Substitutions in a minibinder against a Saccharibacteria SLT domain protein

The target is a transglycosylase SLT domain-containing protein from a Candidatus Saccharibacteria bacterium.

Target sequence: MIAMPLDMPVDVPVAQCIEIAANEFKVPEEILWAIRIVEGGRRGLVKKNKDGSIDVGVMQINSVHFKEFSGKYSVKPSWLVWNNCISVRAGAYRLSKEMARAKTFWRGVGSYHSRTPSLNRRYVEKIKATLVQHGRSARSLAKYAEQRFEDTMKVSYQPTL

Starting binder sequence: MSITKEELEEILKAFRLLVEWAKSEGEDFDFEDPFEQFKANYGEAAEEYKDEITEEVFKAANS

Folding the sequences together gives this model.
Amino acid sequence: MIAMPLDMPVDVPVAQCIEIAANEFKVPEEILWAIRIVEGGRRGLVKKNKDGSIDVGVMQINSVHFKEFSGKYSVKPSWLVWNNCISVRAGAYRLSKEMARAKTFWRGVGSYHSRTPSLNRRYVEKIKATLVQHGRSARSLAKYAEQRFEDTMKVSYQPTL
Amino acid sequence: MSITKEELEEILKAFRLLVEWAKSEGEDFDFEDPFEQFKANYGEAAEEYKDEITEEVFKAANS
Repeated sequence: MIAMPLDMPVDVPVAQCIEIAANEFKVPEEILWAIRIVEGGRRGLVKKNKDGSIDVGVMQINSVHFKEFSGKYSVKPSWLVWNNCISVRAGAYRLSKEMARAKTFWRGVGSYHSRTPSLNRRYVEKIKATLVQHGRSARSLAKYAEQRFEDTMKVSYQPTL
Repeated sequence: MSITKEELEEILKAFRLLVEWAKSEGEDFDFEDPFEQFKANYGEAAEEYKDEITEEVFKAANS
């Protein structure tokens, strides 16, 4: 996979899935976009991690979450691999939960990848670098650090898209 | 409309890893038909590769 999901036909373009999911879960659209870029995710992608878990699909959803999605929300793992909007929606759900839990905006973003402080900080650096490479200023990114993510973002995953 | 060789290799790897993960968790991998999800994403081209995908899933399930 070399670029945006534009390399492969999709029922719903990934950009549209991101817009919809960001609005539903009240997370910043550009952060979801940047997560996808940093993760290198694409439809059909499955990567194995050193601990034996796998990351799948456009948003690289880790298999540690599969039982939650299948058991509570009736979302099958293969849908996270092959369905753009289901994968993006799952990622937005995860991001919203981490942001609601975290003490700061950027800590919440980094927790999409890891809650371990050093890994979290490195991930946030990658997210910020991606946004800068695509036209964001350091000042606009610093503005996020002044925001408090409210508990009103505690939105349960909806199984339909 | 054809899938490149590189794309096919990635697809086969995806199915293998998914089945291997399900096996490691002690679960039957519950999707209706792995091929149905693949077909939904690749259209009519998917039919060309059905036997290869089925074989890869079978090998992974029995490895």

All structures and binding changes here are computed rather than measured, and reflect how a model rates each variant's predicted interface.

Round 1 puts leucine in place of Glu10, which lies in the binder's first helix and forms a salt bridge with the target's Arg42. The substitution is predicted to impair binding. Leucine only grazes target Arg42 and Gly44, and the likely cost is a charge pair lost with little packing in return. The starting design remains the reference.

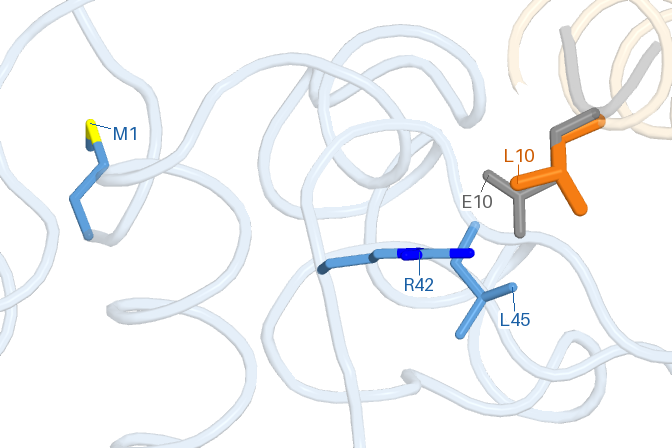
Leucine in place of binder Glu10, with the old side chain in gray, the new one in orange, and target Met1, Arg42 and Leu45 in blue. In every panel, a dashed line is a polar contact in that particular model; the text follows the consensus of the predictions, so the two can differ.

Round 2 tries tryptophan in place of Tyr42, a second-helix residue in light contact with the target's Trp82. This variant is predicted to bind much more weakly, and it is dropped. The model finds no reliable placement for it, so there are no new contacts to read. The larger indole ring may not fit at this edge of the interface.

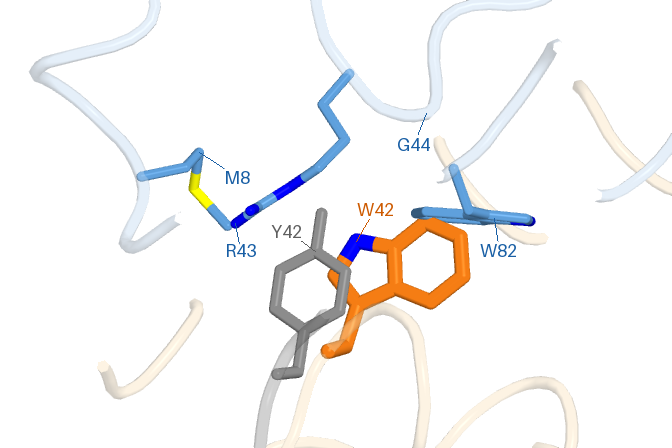
Tryptophan in place of binder Tyr42, overlaid on the reference pose near target Met8, Arg43, Gly44 and Trp82.

Round 3 places glutamate at Asp33, a residue of the binder's second helix with no consistent target contact. The change is predicted to be beneficial. Glu33 rests against the target's Lys76 and hydrogen bonds to its Ser78 and Trp79. The extra methylene probably lets the side chain reach further across this patch, bringing the acid toward the positive lysine. This variant becomes the reference.

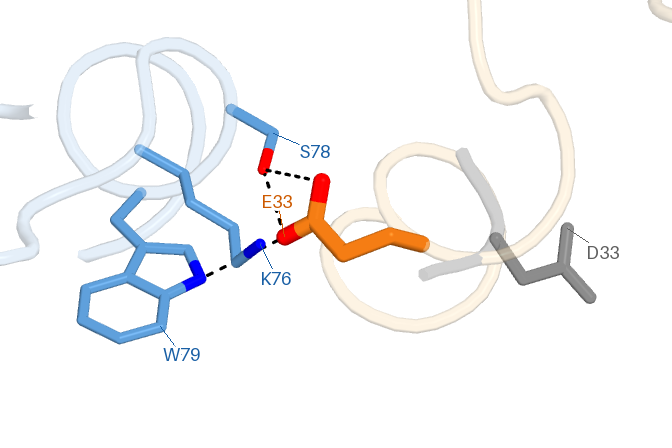
Glutamate in place of binder Asp33, beside target Lys76, Ser78 and Trp79.

In round 4, lysine replaces binder Glu10, the salt-bridge partner of target Arg42. Weaker binding is predicted, and the reference keeps its glutamate. The lysine sits close to the arginine's positive charge, so an attraction probably becomes a repulsion, with no other contact in this pose to offset it.

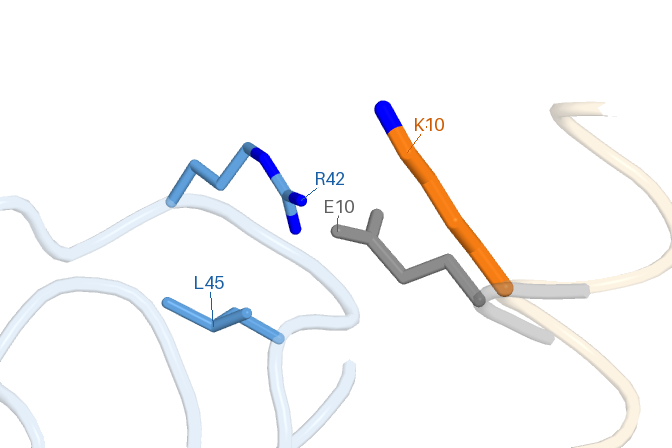
Lysine in place of binder Glu10, beside target Arg42 and Leu45.

Round 5 has asparagine in place of Glu25, a first-helix residue that lies against the target's Lys67 and forms a salt bridge with it. The substitution is predicted to be neutral and is not adopted. Asn25 only brushes the lysine, and binder Gln37 loses its packing on target Trp82. The salt bridge apparently contributes little, as is common for charge pairs that water can readily solvate.

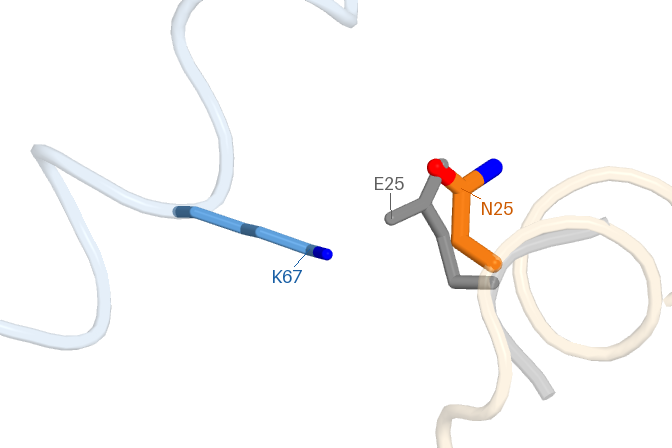
Asparagine in place of binder Glu25, beside target Lys67.

Round 6 combines aspartate in place of Glu10, isoleucine in place of Trp21, lysine in place of Phe38 and methionine in place of Asn41. In the reference, Glu10 pairs with target Arg42, and Trp21 covers target Ile54, Ser63, Phe66 and Pro77. Phe38 leans on target Trp82, while Asn41 contacts target Val10, Arg43 and Trp82 and hydrogen bonds to that tryptophan's backbone. The set is predicted to be strongly deleterious and is discarded. No dependable pose emerges. Losing the broad indole of Trp21 or placing a charge against target Trp82 could each be costly, but the effects cannot be separated.

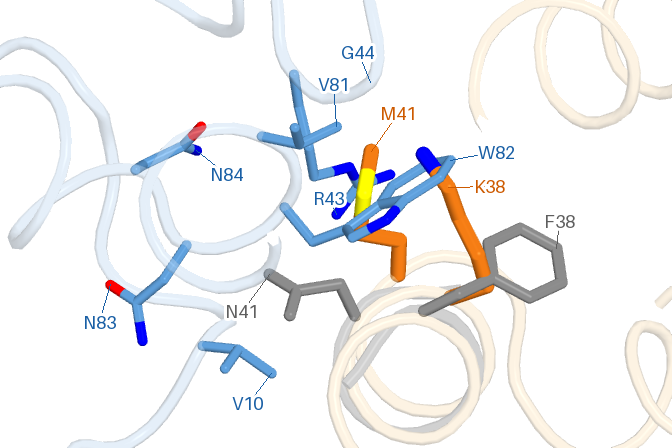
Methionine in place of binder Asn41 and lysine in place of Phe38, overlaid on the reference pose near target Val10, Arg43, Val81 and Trp82.

Round 7 puts alanine in place of Asn41, removing the second-helix amide that hydrogen bonds to the backbone of target Trp82 and touches target Val10 and Arg43. The variant is predicted to bind more tightly. Ala41 still packs against Arg43 and Trp82, although the hydrogen bond and the Val10 contact are gone. Alanine favors a helix more than asparagine does, and its methyl group may fit a tight space without the cost of burying an amide. Ala41 joins Glu33 in the reference.

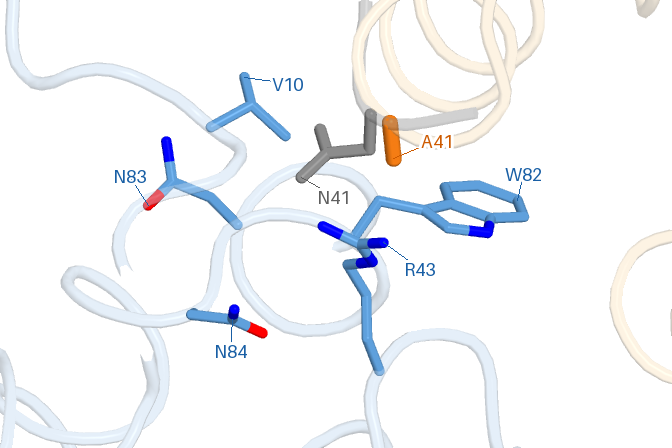
Alanine in place of binder Asn41, near target Val10, Arg43, Trp82, Asn83 and Asn84.

Round 8 tests leucine in place of Ala61, in the binder's third helix, where the alanine has no lasting contact with the target. Predicted binding is essentially unchanged. Leucine does not engage the target either, presumably because the position is too far away. The reference stays as it is.

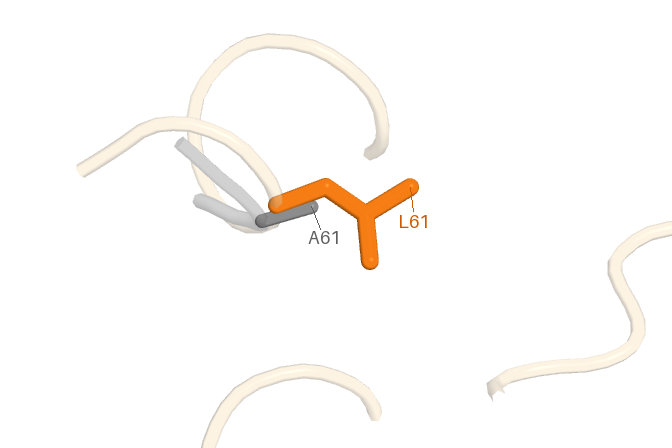
Leucine in place of binder Ala61, with no target residue close enough to be drawn.

In round 9, valine takes the place of Glu56, another third-helix residue without a stable target contact. The effect is predicted to be neutral, and the valine is not kept. It also stays clear of the target, which suggests that a charge here matters little to the interface.

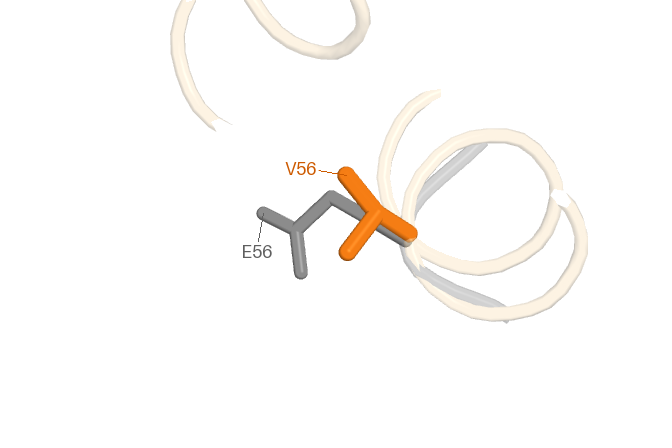
Valine in place of binder Glu56, with no target residue within drawing range.

Round 10 introduces tyrosine in place of Phe15, whose ring extends from the binder's first helix onto target Trp82. The added hydroxyl is predicted to impair binding severely. Tyr15 still packs against Trp82, while a salt bridge between binder Glu20 and target Lys48 disappears. These contacts do not readily explain so large an effect. One possibility is that the hydroxyl lands in a snug nonpolar space without a hydrogen-bond partner. Phe15 is retained.

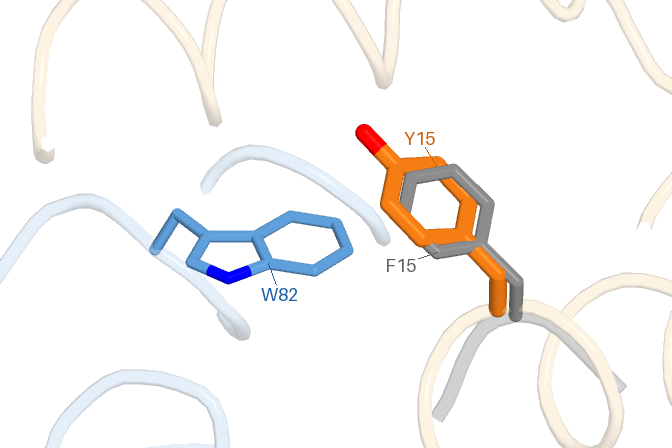
Tyrosine in place of binder Phe15, beside target Trp82.

Round 11 alters the binder's first helix, with tryptophan in place of Glu10, arginine in place of Lys13, methionine in place of Leu17 and arginine in place of Glu20. The glutamates form salt bridges, Glu10 with target Arg42 and Glu20 with target Lys48. Lys13 skims target Val46, and Leu17 lies along the target strand at Val46, Lys47 and Lys48. Much weaker binding is predicted, so the reference stands. The variant has no trustworthy pose. Removing acids and adding positive charge opposite a basic surface is a plausible cause, though no single substitution can be blamed.

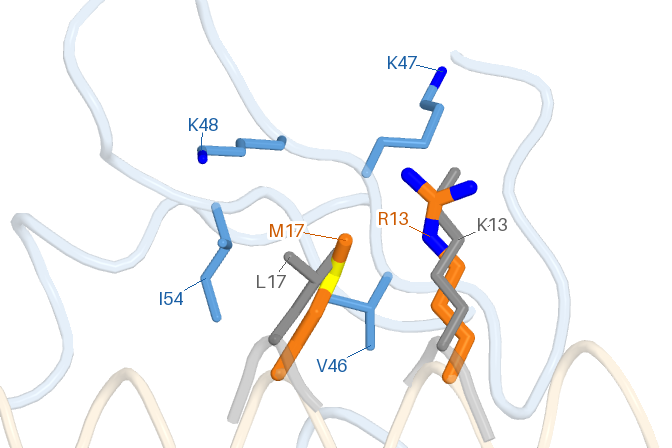
Methionine in place of binder Leu17 and arginine in place of Lys13, near target Val46, Lys47, Lys48 and Ile54.

Round 12 brings together tryptophan in place of Glu10, valine in place of Leu17, glutamine in place of Glu33 and leucine in place of Phe38. On the target, the original residues meet Arg42, the strand from Val46 to Lys48, the patch of Lys76, Ser78 and Trp79, and Trp82, respectively. The combination is predicted to be highly deleterious and is set aside. Its placement is too uncertain to assign contacts. Neutralizing the acids while shrinking the hydrophobic side chains may weaken several parts of the interface at once.

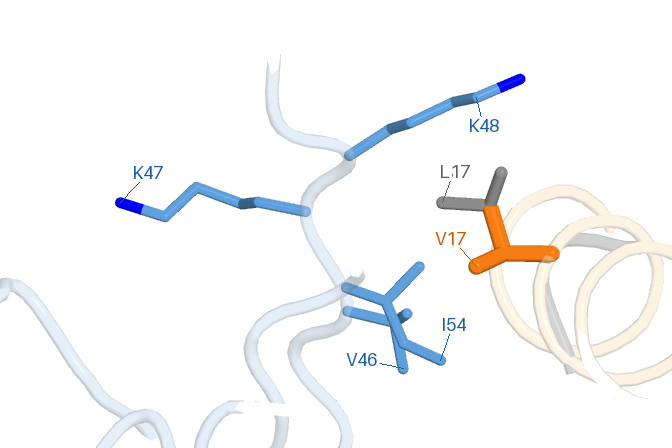
Valine in place of binder Leu17, overlaid on the reference pose near target Val46, Lys47, Lys48 and Ile54.

Round 13 restores aspartate in place of binder Glu33, which touches target Lys76 and hydrogen bonds to target Ser78 and Trp79. The reversal is predicted to impair binding. This time Asp33 does make the hydrogen bonds, but it lacks the contact with Lys76. Read with round 3, this suggests that glutamate's advantage comes from its reach toward the lysine, since the hydrogen bonds alone do not match it. Glu33 stays.

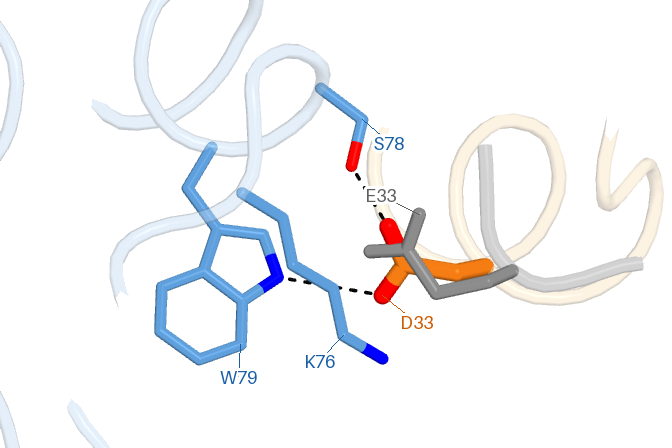
Aspartate in place of binder Glu33, beside target Lys76, Ser78 and Trp79.

Round 14 uses lysine in place of both Glu10 and Glu33, phenylalanine in place of Leu17 and leucine in place of Ala40. In the reference, Glu10 pairs with target Arg42, and Glu33 engages target Lys76, Ser78 and Trp79. Leu17 rests on the target strand from Val46 to Lys48, and Ala40 on target Val10. This design is predicted to bind far more weakly and is not carried forward. The model cannot settle on a bound arrangement. The lysines would face positive target residues and the bulkier side chains might crowd the interface, but their individual shares are unknown.

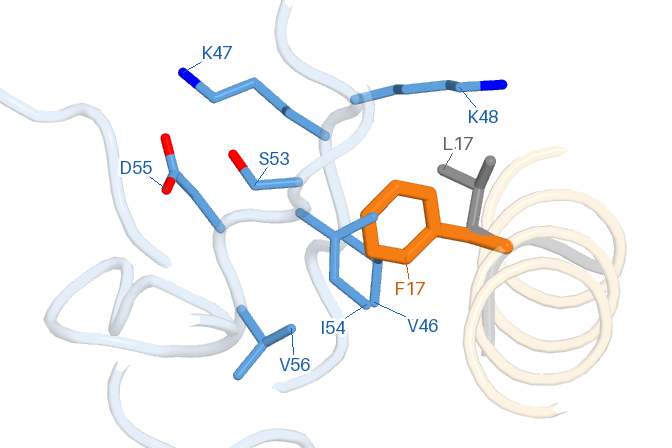
Phenylalanine in place of binder Leu17, overlaid on the reference pose near target Val46, Lys47, Lys48 and Ile54.

Round 15 has threonine in place of Ile11 and lysine in place of Leu12 in the first helix, alanine in place of Pro34 in the second, and alanine in place of Val57 in the third. Of these binder residues, only Pro34 has a regular target contact, against Ser78. Together the substitutions are predicted to improve binding, and all four enter the reference. Thr11 lightly touches target Trp82, Ala34 grazes target Ser78 and Trp82, and Lys12 and Ala57 remain out of contact. Elsewhere, binder Ala14 gains packing on Trp82, and the backbone of binder Ala41 hydrogen bonds to target Arg43. The helices may be settling more closely around Trp82, although no one substitution can be credited.

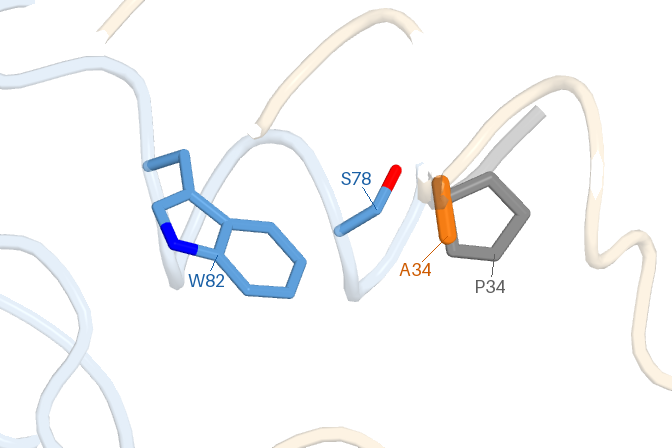
Alanine in place of binder Pro34, near target Ser78 and Trp82.

Round 16 revisits lysine in place of binder Glu10, which now touches target Leu45 as well as pairing with target Arg42. On this background the substitution is predicted to be neutral. Lys10 is again near the like charge of Arg42, but it also hydrogen bonds to the backbone of target Arg43 and packs against target Gly44 and Leu45. These loop contacts, absent in round 4, probably compensate for the lost salt bridge. The reference keeps Glu10.

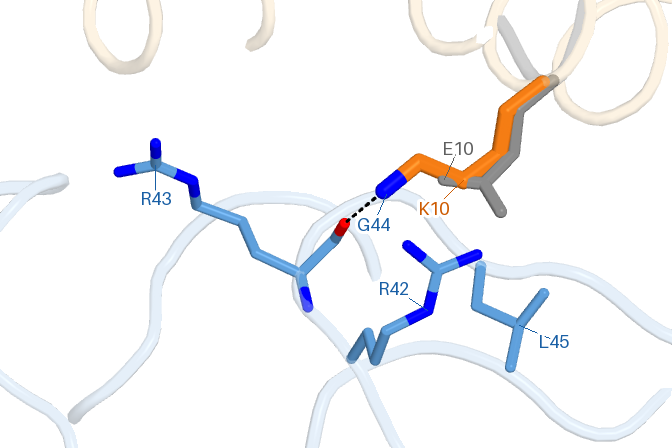
Lysine in place of binder Glu10, beside target Arg42, Arg43, Gly44 and Leu45.

Round 17 installs lysine in place of Leu17, isoleucine in place of Leu18, leucine in place of Glu33 and methionine in place of Ala41. Leu17 lines the target strand from Val46 to Lys48, and Leu18 meets target Val81 and Trp82. Glu33 engages target Lys76, Ser78 and Trp79, while Ala41 sits against target Arg43 and Trp82 with a backbone hydrogen bond to the arginine. A large loss of binding is predicted, and the set is rejected. No credible pose is found. A positive charge beside the strand's lysines, the missing acid at position 33 and crowding at position 41 are all possible causes.

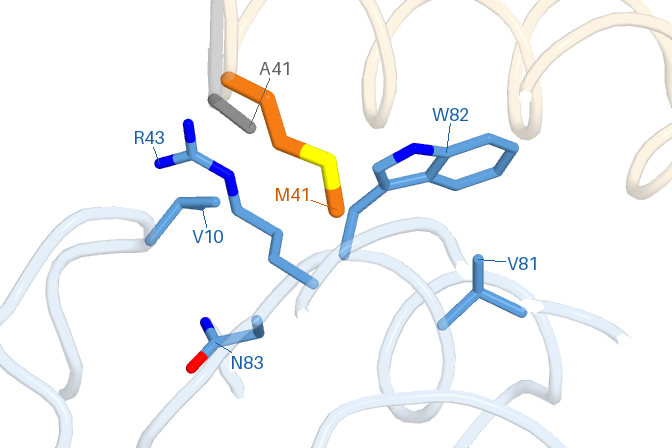
Methionine in place of binder Ala41, overlaid on the reference pose near target Val10, Arg43, Val81 and Trp82.

Round 18 puts valine in place of Phe38, a second-helix residue packed against target Trp82. The variant is predicted to bind about as well as the reference and is not adopted. Val38 keeps the contact, and binder Tyr42 now packs on Trp82 too. An aromatic ring seems unnecessary at position 38, perhaps because the tyrosine helps cover the tryptophan.

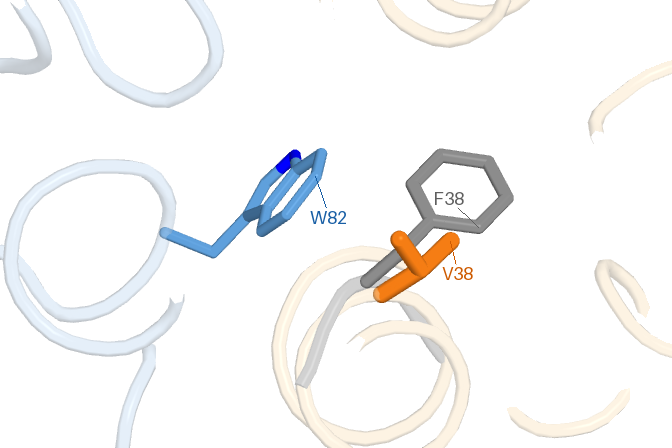
Valine in place of binder Phe38, beside target Trp82.

The best design overall is the reference from round 15, carrying Thr11, Lys12, Glu33, Ala34, Ala41 and Ala57. It is predicted to bind much more tightly than the starting design, and its interface is modelled with confidence.

Final binder sequence: MSITKEELEETKKAFRLLVEWAKSEGEDFDFEEAFEQFKAAYGEAAEEYKDEITEEAFKAANS

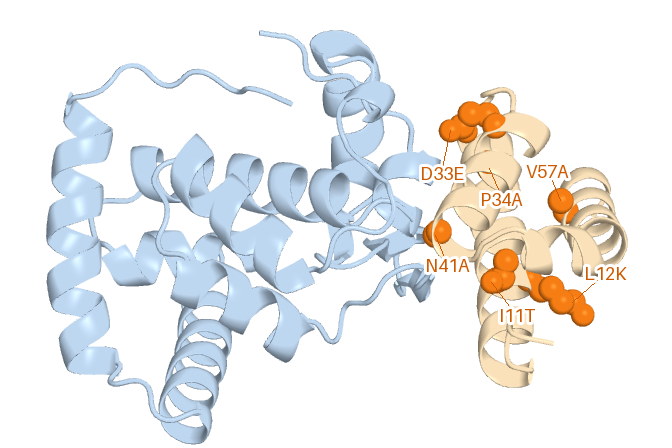
The whole final complex, with the target in pale blue, the binder in pale orange and the side chains that differ from the start as orange spheres.

The predictions favor a binder whose first two helices enclose the target's Trp82 with mostly nonpolar side chains, here Ala14, Phe15, Leu18, Gln37, Phe38 and Ala41. Phenylalanine is strongly preferred to tyrosine at position 15 and alanine to asparagine at 41, while 38 accepts valine. Binder Leu17 covers the target strand from Val46 to Lys48, and binder Trp21 spans target Ile54, Ser63 and Phe66. Both look worth keeping, though they are changed only alongside other residues.

Around this core, the target's basic residues generally favor acidic partners. Binder position 33 does best with glutamate, long enough to reach target Lys76 while hydrogen bonding to Ser78 and Trp79. Glutamate is also the safest choice at position 10, opposite target Arg42, although lysine is tolerated when it gains contacts with the adjoining loop. The salt bridge from binder Glu25 to target Lys67 appears dispensable, and the single substitutions in the third helix make no predicted difference. The predictions argue against a hydroxyl on the ring at position 15, tryptophan at 42, leucine at 10, a shorter acid at 33, and replacing several interface residues at once.